# Fitting a helical minibinder to RimM

A phenylalanine on a strand of the target, ribosome maturation factor RimM from a Bacteroidales bacterium, lies among prolines in a nonpolar patch edged with acidic residues. A 74-residue minibinder lays two helices across this patch.

Target sequence: MRILKSYGTQGGVIVSTAYAPEDIKTSEPVFIYFDELPVPFFIEEFKPKGTSKAFLKLEDIDSLEAADEIVGKDLFFGNENSDDDEKLSGLEIYDYATKKLVGTVIDYVDIPSNPCLDVLLPNNETILIPCHEDLIKKIDNKKGSIYIDIPKGLV

Starting binder: SKSRRLFFIFSKVYKFFKRMPKKSYKSKYKIIMKASLKRLAKIDEKEIKGLSKKQRKFVLKVKNIILKILKKNQ

The two are predicted to dock like this:
Amino acid sequence: MRILKSYGTQGGVIVSTAYAPEDIKTSEPVFIYFDELPVPFFIEEFKPKGTSKAFLKLEDIDSLEAADEIVGKDLFFGNENSDDDEKLSGLEIYDYATKKLVGTVIDYVDIPSNPCLDVLLPNNETILIPCHEDLIKKIDNKKGSIYIDIPKGLV
Amino acid sequence: SKSRRLFFIFSKVYKFFKRMPKKSYKSKYKIIMKASLKRLAKIDEKEIKGLSKKQRKFVLKVKNIILKILKKNQ
């Protein structure tokens, strides 16, 4: 995605992009290189302008002068080779003791000393299931399944 | 100036650390952020003397956070 020009006086820019709005996650950073350093920014607003351009507003780019400093630069998402969270998402969790399906992983939560999986249950509720390496009993990558020794009473 | 640019970059990196879980840095963004963190960890205090006392204290605070992260990732 490339910044083509400033737009307005409040820090907005026009970018060249084929991304749809649903491909943009405002909770995740984008990166712009300054002096060969990738610098993280968060998106406030993204609005398509036809098929190949969009309006983009970045946090803390709030003036025409600041917008002009980034014209001609590329934006990067920076997540192409890091997939630990994505690898776990979509896995089906089974209780190792009962062999029953519990639910589907929707996120990994790195609680200090207590890593957990955020799991979507069949009733659309979510719970955190501890996933220390000691608790993971089996992983079947072909089926996309993980068997965890789940604490009694948690599910 | 270079000092102002360094302060801006440190501010953006600090905001990233405040908003992103530590795991996301270790897994999702570790490659791209590692280059910035390694370079920012090497800044000389002489490079930030053009900043106010408060701004220099902030930059050094963030540098210390970066150093701790780089040590834990080894």

That phenylalanine is the target's F31, which meets binder helix 2. Helix 1 runs along target V39 to F42 and reaches the target's D35, E59 and D60. All structures and effects on binding here are computed estimates, not measurements. Each trial mutates the binder and is compared with the reference, the best design so far.

## The end of helix 1 and its loop

Trial 1 combines R19->Y and M20->Y, and predicted binding is weaker. R19 rests on target F42 and forms a salt bridge with target E59, whereas Y19 finds no lasting partner. Y20 keeps the methionine's contact with F42 and hydrogen-bonds to E59, but leaves target P29. The binder shifts, and its K28 loses a salt bridge to target E28. The new contacts apparently do not repay these losses.

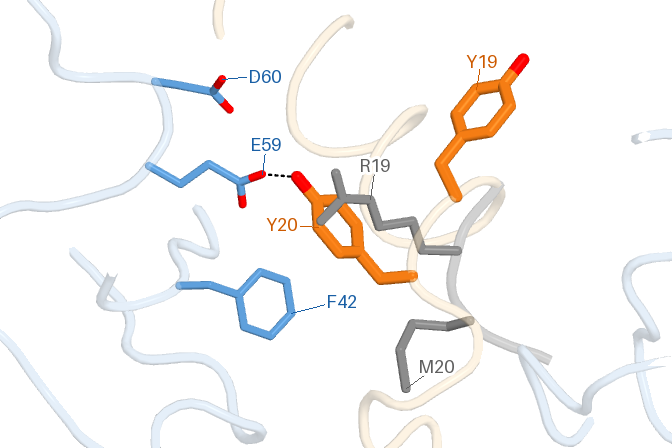
R19->Y and M20->Y near target F42, E59 and D60, with the old binder laid onto the new pose, old side chains gray, new ones orange and target residues blue. Only one of the repeated predictions is pictured each time, with dashes for its possible hydrogen bonds; only those that persist from model to model count as bonds in the text.

## Helix 2 and the target's central phenylalanine

In trial 2, R5->K with Y29->F is far inferior by the score. In the reference, R5 pairs with target D35, while Y29 lies against target P29, F31 and G78 and hydrogen-bonds to target E28. The variant cannot be placed reliably. Phenylalanine lacks the hydroxyl for that bond, a plausible cause, although the shorter lysine could also matter.

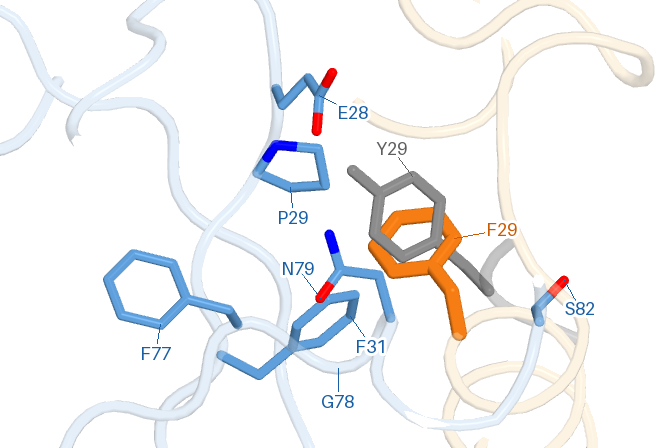
Y29->F laid onto the reference pose, near target E28, P29, F31 and G78.

Trial 3 pairs R5->Q with Y29->F, and predicted binding is much weaker. Glutamine removes the charge facing target D35, and again no dependable pose emerges. The shared Y29->F is the natural suspect, but both trials also remove R5, so neither isolates it.

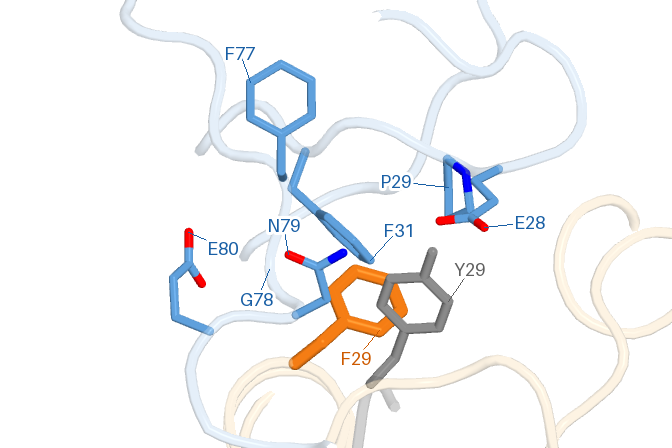
Y29->F overlaid on the reference pose, beside target E28, P29, F31 and N79.

Trial 4 makes I31->N alone and is superior by the score. The isoleucine leans on N81 in a target loop; the asparagine has no persistent contact, and the pose shifts. A polar side chain may suit this polar edge better, though the contacts do not explain the gain. I31->N joins the reference.

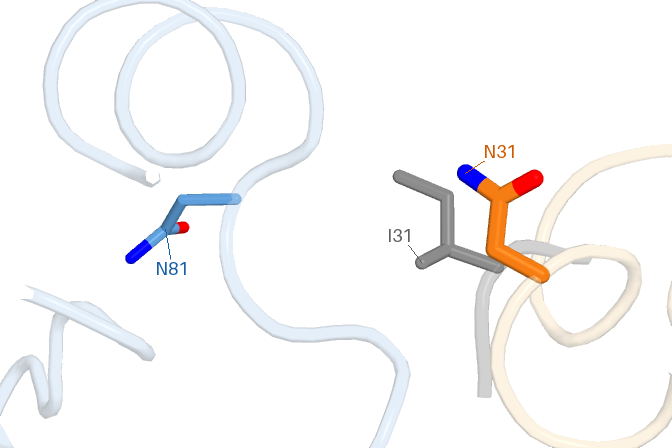
I31->N beside target N81.

With Y29->D in trial 5, predicted binding becomes much weaker. The reference tyrosine touches target P29, F31, G78 and now N79, and bonds to target E28. The variant has no trustworthy placement. Aspartate removes the ring and would bring a negative charge near E28, so it probably spoils both packing and polar pairing.

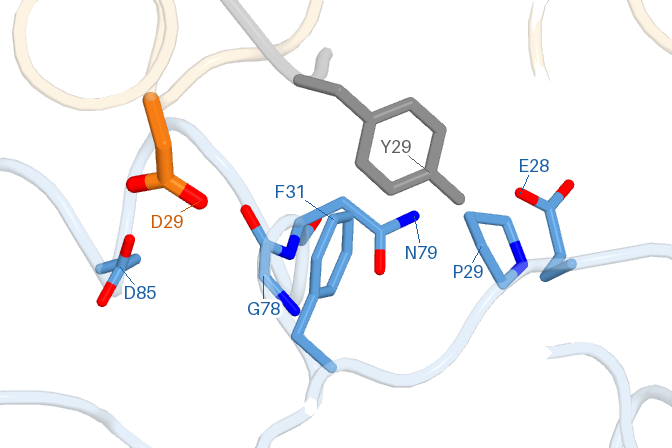
Y29->D laid onto the reference pose, among target E28, P29, F31, G78 and N79.

## The shared strand and its acidic border

Trial 6, K15->N with M20->K, is far inferior by the score. K15 normally lies on target F42 and bridges to target E59 and D60, while M20 covers target P29 and F42. The variant's position is uncertain. One mutation takes a charge away from acids and the other puts one on a nonpolar surface, so either could be responsible.

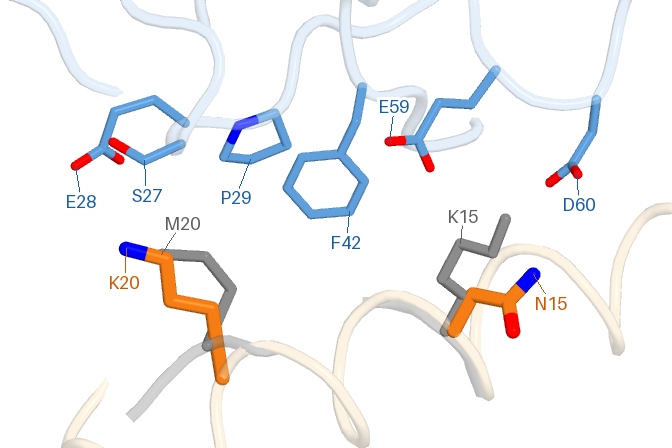
K15->N and M20->K laid onto the reference pose, near target P29, F42, E59 and D60.

Trial 7 introduces I32->V and S36->T, and predicted binding is stronger. V32 keeps the isoleucine's contacts with target F31, P38 and G78 and adds target F76. T36, like serine, hydrogen-bonds to the backbone of P38. The smaller valine may let the helix settle more snugly, but the two effects cannot be separated. Both mutations are carried forward.

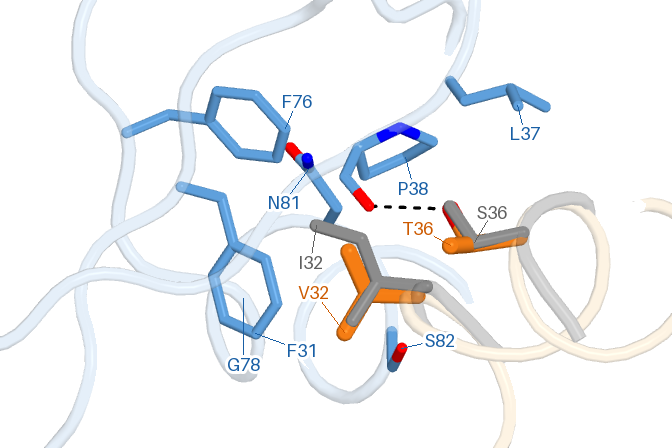
I32->V and S36->T with target F31, P38, F76 and G78.

K12->Q and K72->A together make trial 8 superior by the score. Q12 gives up the lysine's salt bridge to target D60, yet lies against that residue, keeps target V39 and F41, and adds a hydrogen bond to the backbone of target P40. Elsewhere, binder Y29 picks up target N79 and binder M33 loses P40. Position 72, on helix 3, has no stable target contact before or after. The backbone bond is therefore an appealing explanation, though unproven. Both mutations enter the reference.

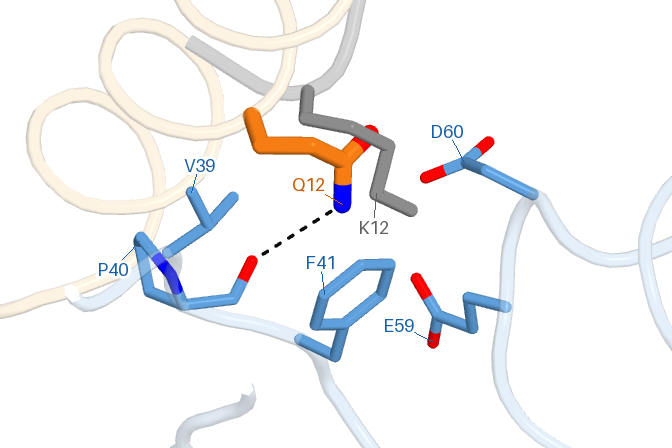
K12->Q with target V39, P40, F41 and D60.

Trial 9 tries Q12->W, giving much weaker predicted binding. Tryptophan touches target P38 and P40 but loses the glutamine's backbone bond and its other partners. As the binder shifts, its F8 leaves target F34 and F41, and its K15 leaves target F42. The large ring seems to dislodge helix 1, showing how one mutation can cost contacts a helical turn away.

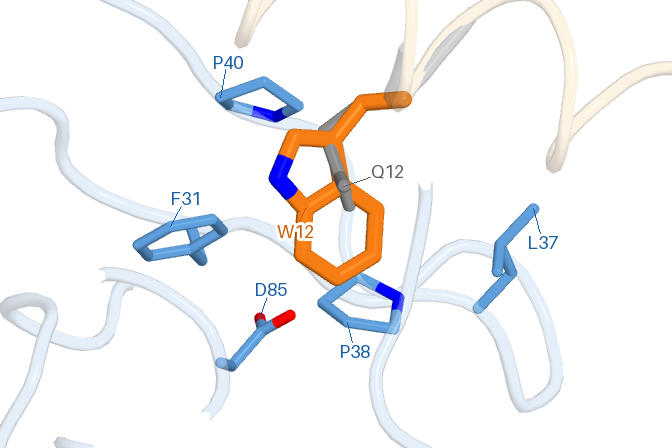
Q12->W near target P38 and P40, with the old binder laid onto the new pose.

## Charged flanks and the nonpolar middle

In trial 10, K15->V plus K28->T proves far inferior by the score. The reference lysines form salt bridges, K15 with target E59 and D60 and K28 with target E28. Neither short, neutral replacement can do so, and no reliable complex is predicted. Lost charge pairing is a likely cause, with each mutation's share unknown.

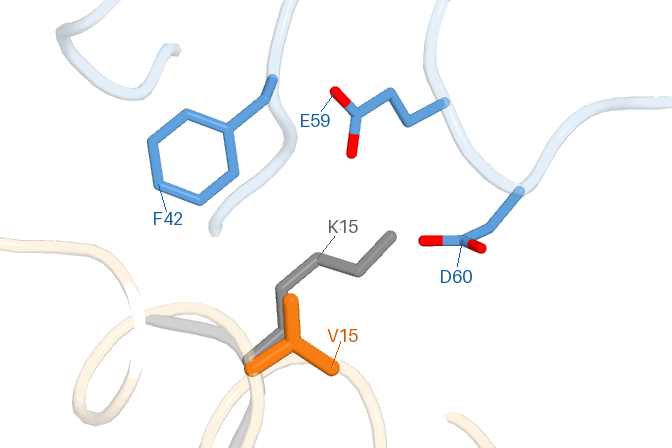
K15->V laid onto the reference pose, facing target F42, E59 and D60.

Trial 11 brings Y29->R and V32->L, and predicted binding is far weaker. Both original residues sit on target F31 and G78. The variant adopts a different pose, with R29 against target F34 and bridging to target D35 and E69, and L32 on target V39 and F41. New salt bridges need not mean progress: here they come with the loss of the original fit.

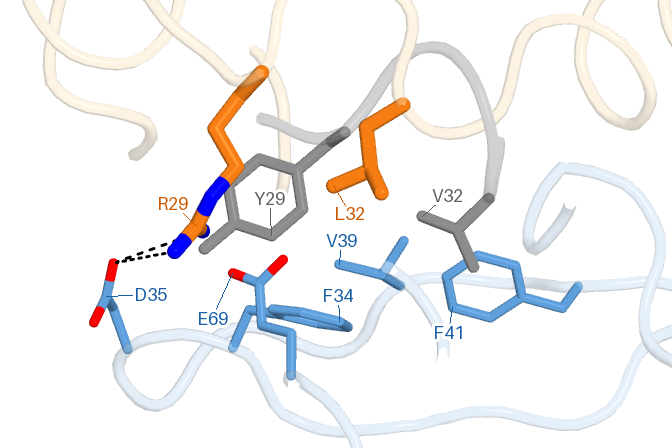
Y29->R and V32->L near target F34, D35, V39, F41 and E69, with the old binder laid onto the new pose.

The single mutation R19->I leaves trial 12 far inferior by the score. Arginine offers a long stem to target F42 and a charged tip to target E59; with isoleucine, the binder has no convincing pose. Reaching E59 probably matters. Trial 1 also loses R19 but suffers less, perhaps because its Y20 bonds to E59 instead.

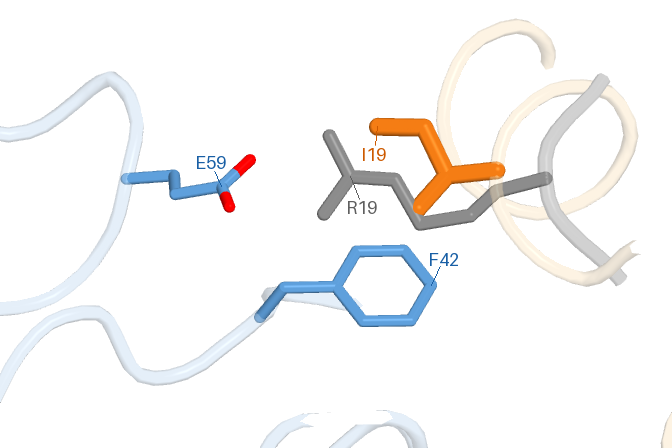
R19->I laid onto the reference pose, beside target F42 and E59.

Trial 13 combines K28->F with the reversion V32->I, and predicted binding weakens. F28 loses the salt bridge to target E28 and finds no regular partner. I32 keeps target F31, P38 and G78 but drops target F76. The pose shifts, and binder M33 regains target P40. This agrees with a preference for valine, although the lost charge could equally explain it.

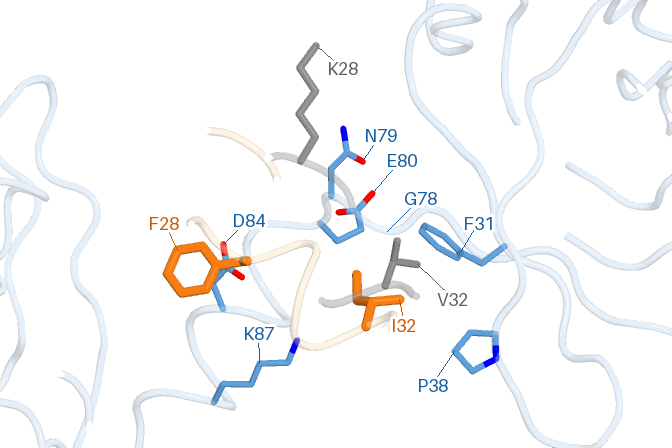
K28->F and V32->I with target F31, P38, G78 and N79.

## Packing around the target's prolines and valine

Trial 14, F16->V with K30->P, is far inferior by the score. F16 spans target P29 and P40, while K30 has no consistent target contact. The variant cannot be positioned with confidence. Valine lacks the flat ring that suits proline surfaces, and a proline in helix 2 may distort the binder itself, so either mutation could do the damage.

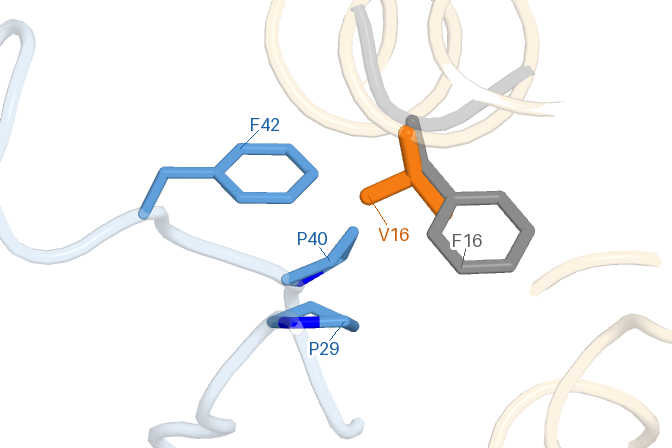
F16->V laid onto the reference pose, near target P29, P40 and F42.

M33->S, alone in trial 15, makes predicted binding much weaker. Methionine rests on target F31, and the serine variant has no well-defined pose. A small polar side chain probably leaves a gap over the ring, and may also loosen the binder's own packing.

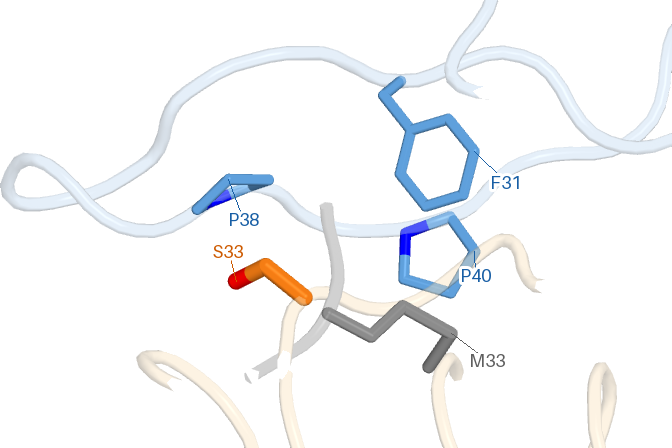
M33->S laid onto the reference pose, near target F31, P38 and P40.

Trial 16 joins I9->V and K15->I and is far inferior by the score. In the reference, I9 touches target V39, and K15 engages target F42, E59 and D60. The variant's placement is unreliable. Every replacement of K15 fares badly, which suggests that its charge matters, but each comes with a second mutation.

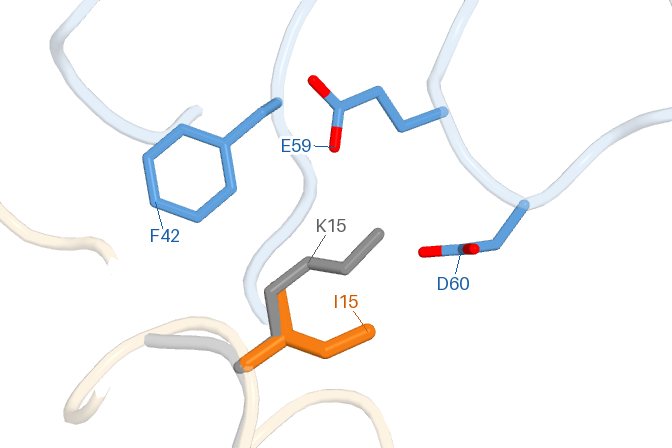
K15->I laid onto the reference pose, facing target F42, E59 and D60.

## The whole interface

The best design is that of trial 8, carrying K12->Q, I31->N, I32->V, S36->T and K72->A. Its predicted binding is much stronger than the starting binder's, and its interface is modelled with confidence. In this complex, binder N31 touches target S82 and hydrogen-bonds to target D85, and binder K34 pairs with target D107.

Final binder: SKSRRLFFIFSQVYKFFKRMPKKSYKSKYKNVMKATLKRLAKIDEKEIKGLSKKQRKFVLKVKNIILKILKANQ

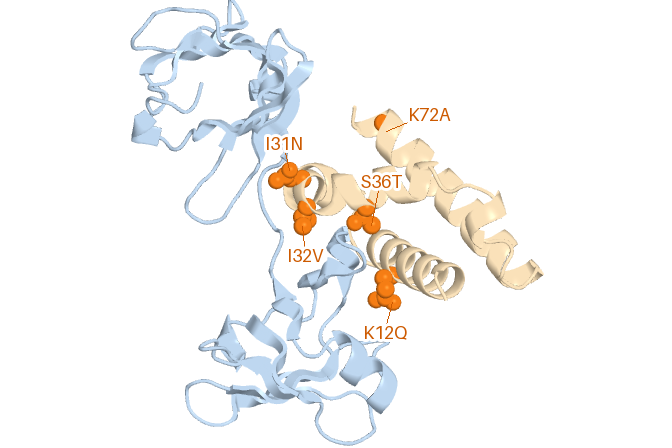
The final complex, with the target pale blue, the binder pale orange and side chains that differ from the start as orange spheres.

The predictions favor a closely fitted cover for target F31 and the nearby prolines: tyrosine at binder position 29, whose hydroxyl can also reach target E28, and methionine at 33. Paired mutations suggest valine at 32 and phenylalanine at 16. Glutamine at 12 and a small hydroxyl residue at 36 supply hydrogen bonds to the target's backbone, and asparagine is preferred to isoleucine at 31. The acidic border appears to want long, positive side chains, most clearly the binder's R19 and probably its K15 and K28, with R5 less certain.

The predictions disfavor a bulky ring at 12, a charge at 29, a small polar residue at 33, and short neutral replacements for the basic residues facing target E59 and D60.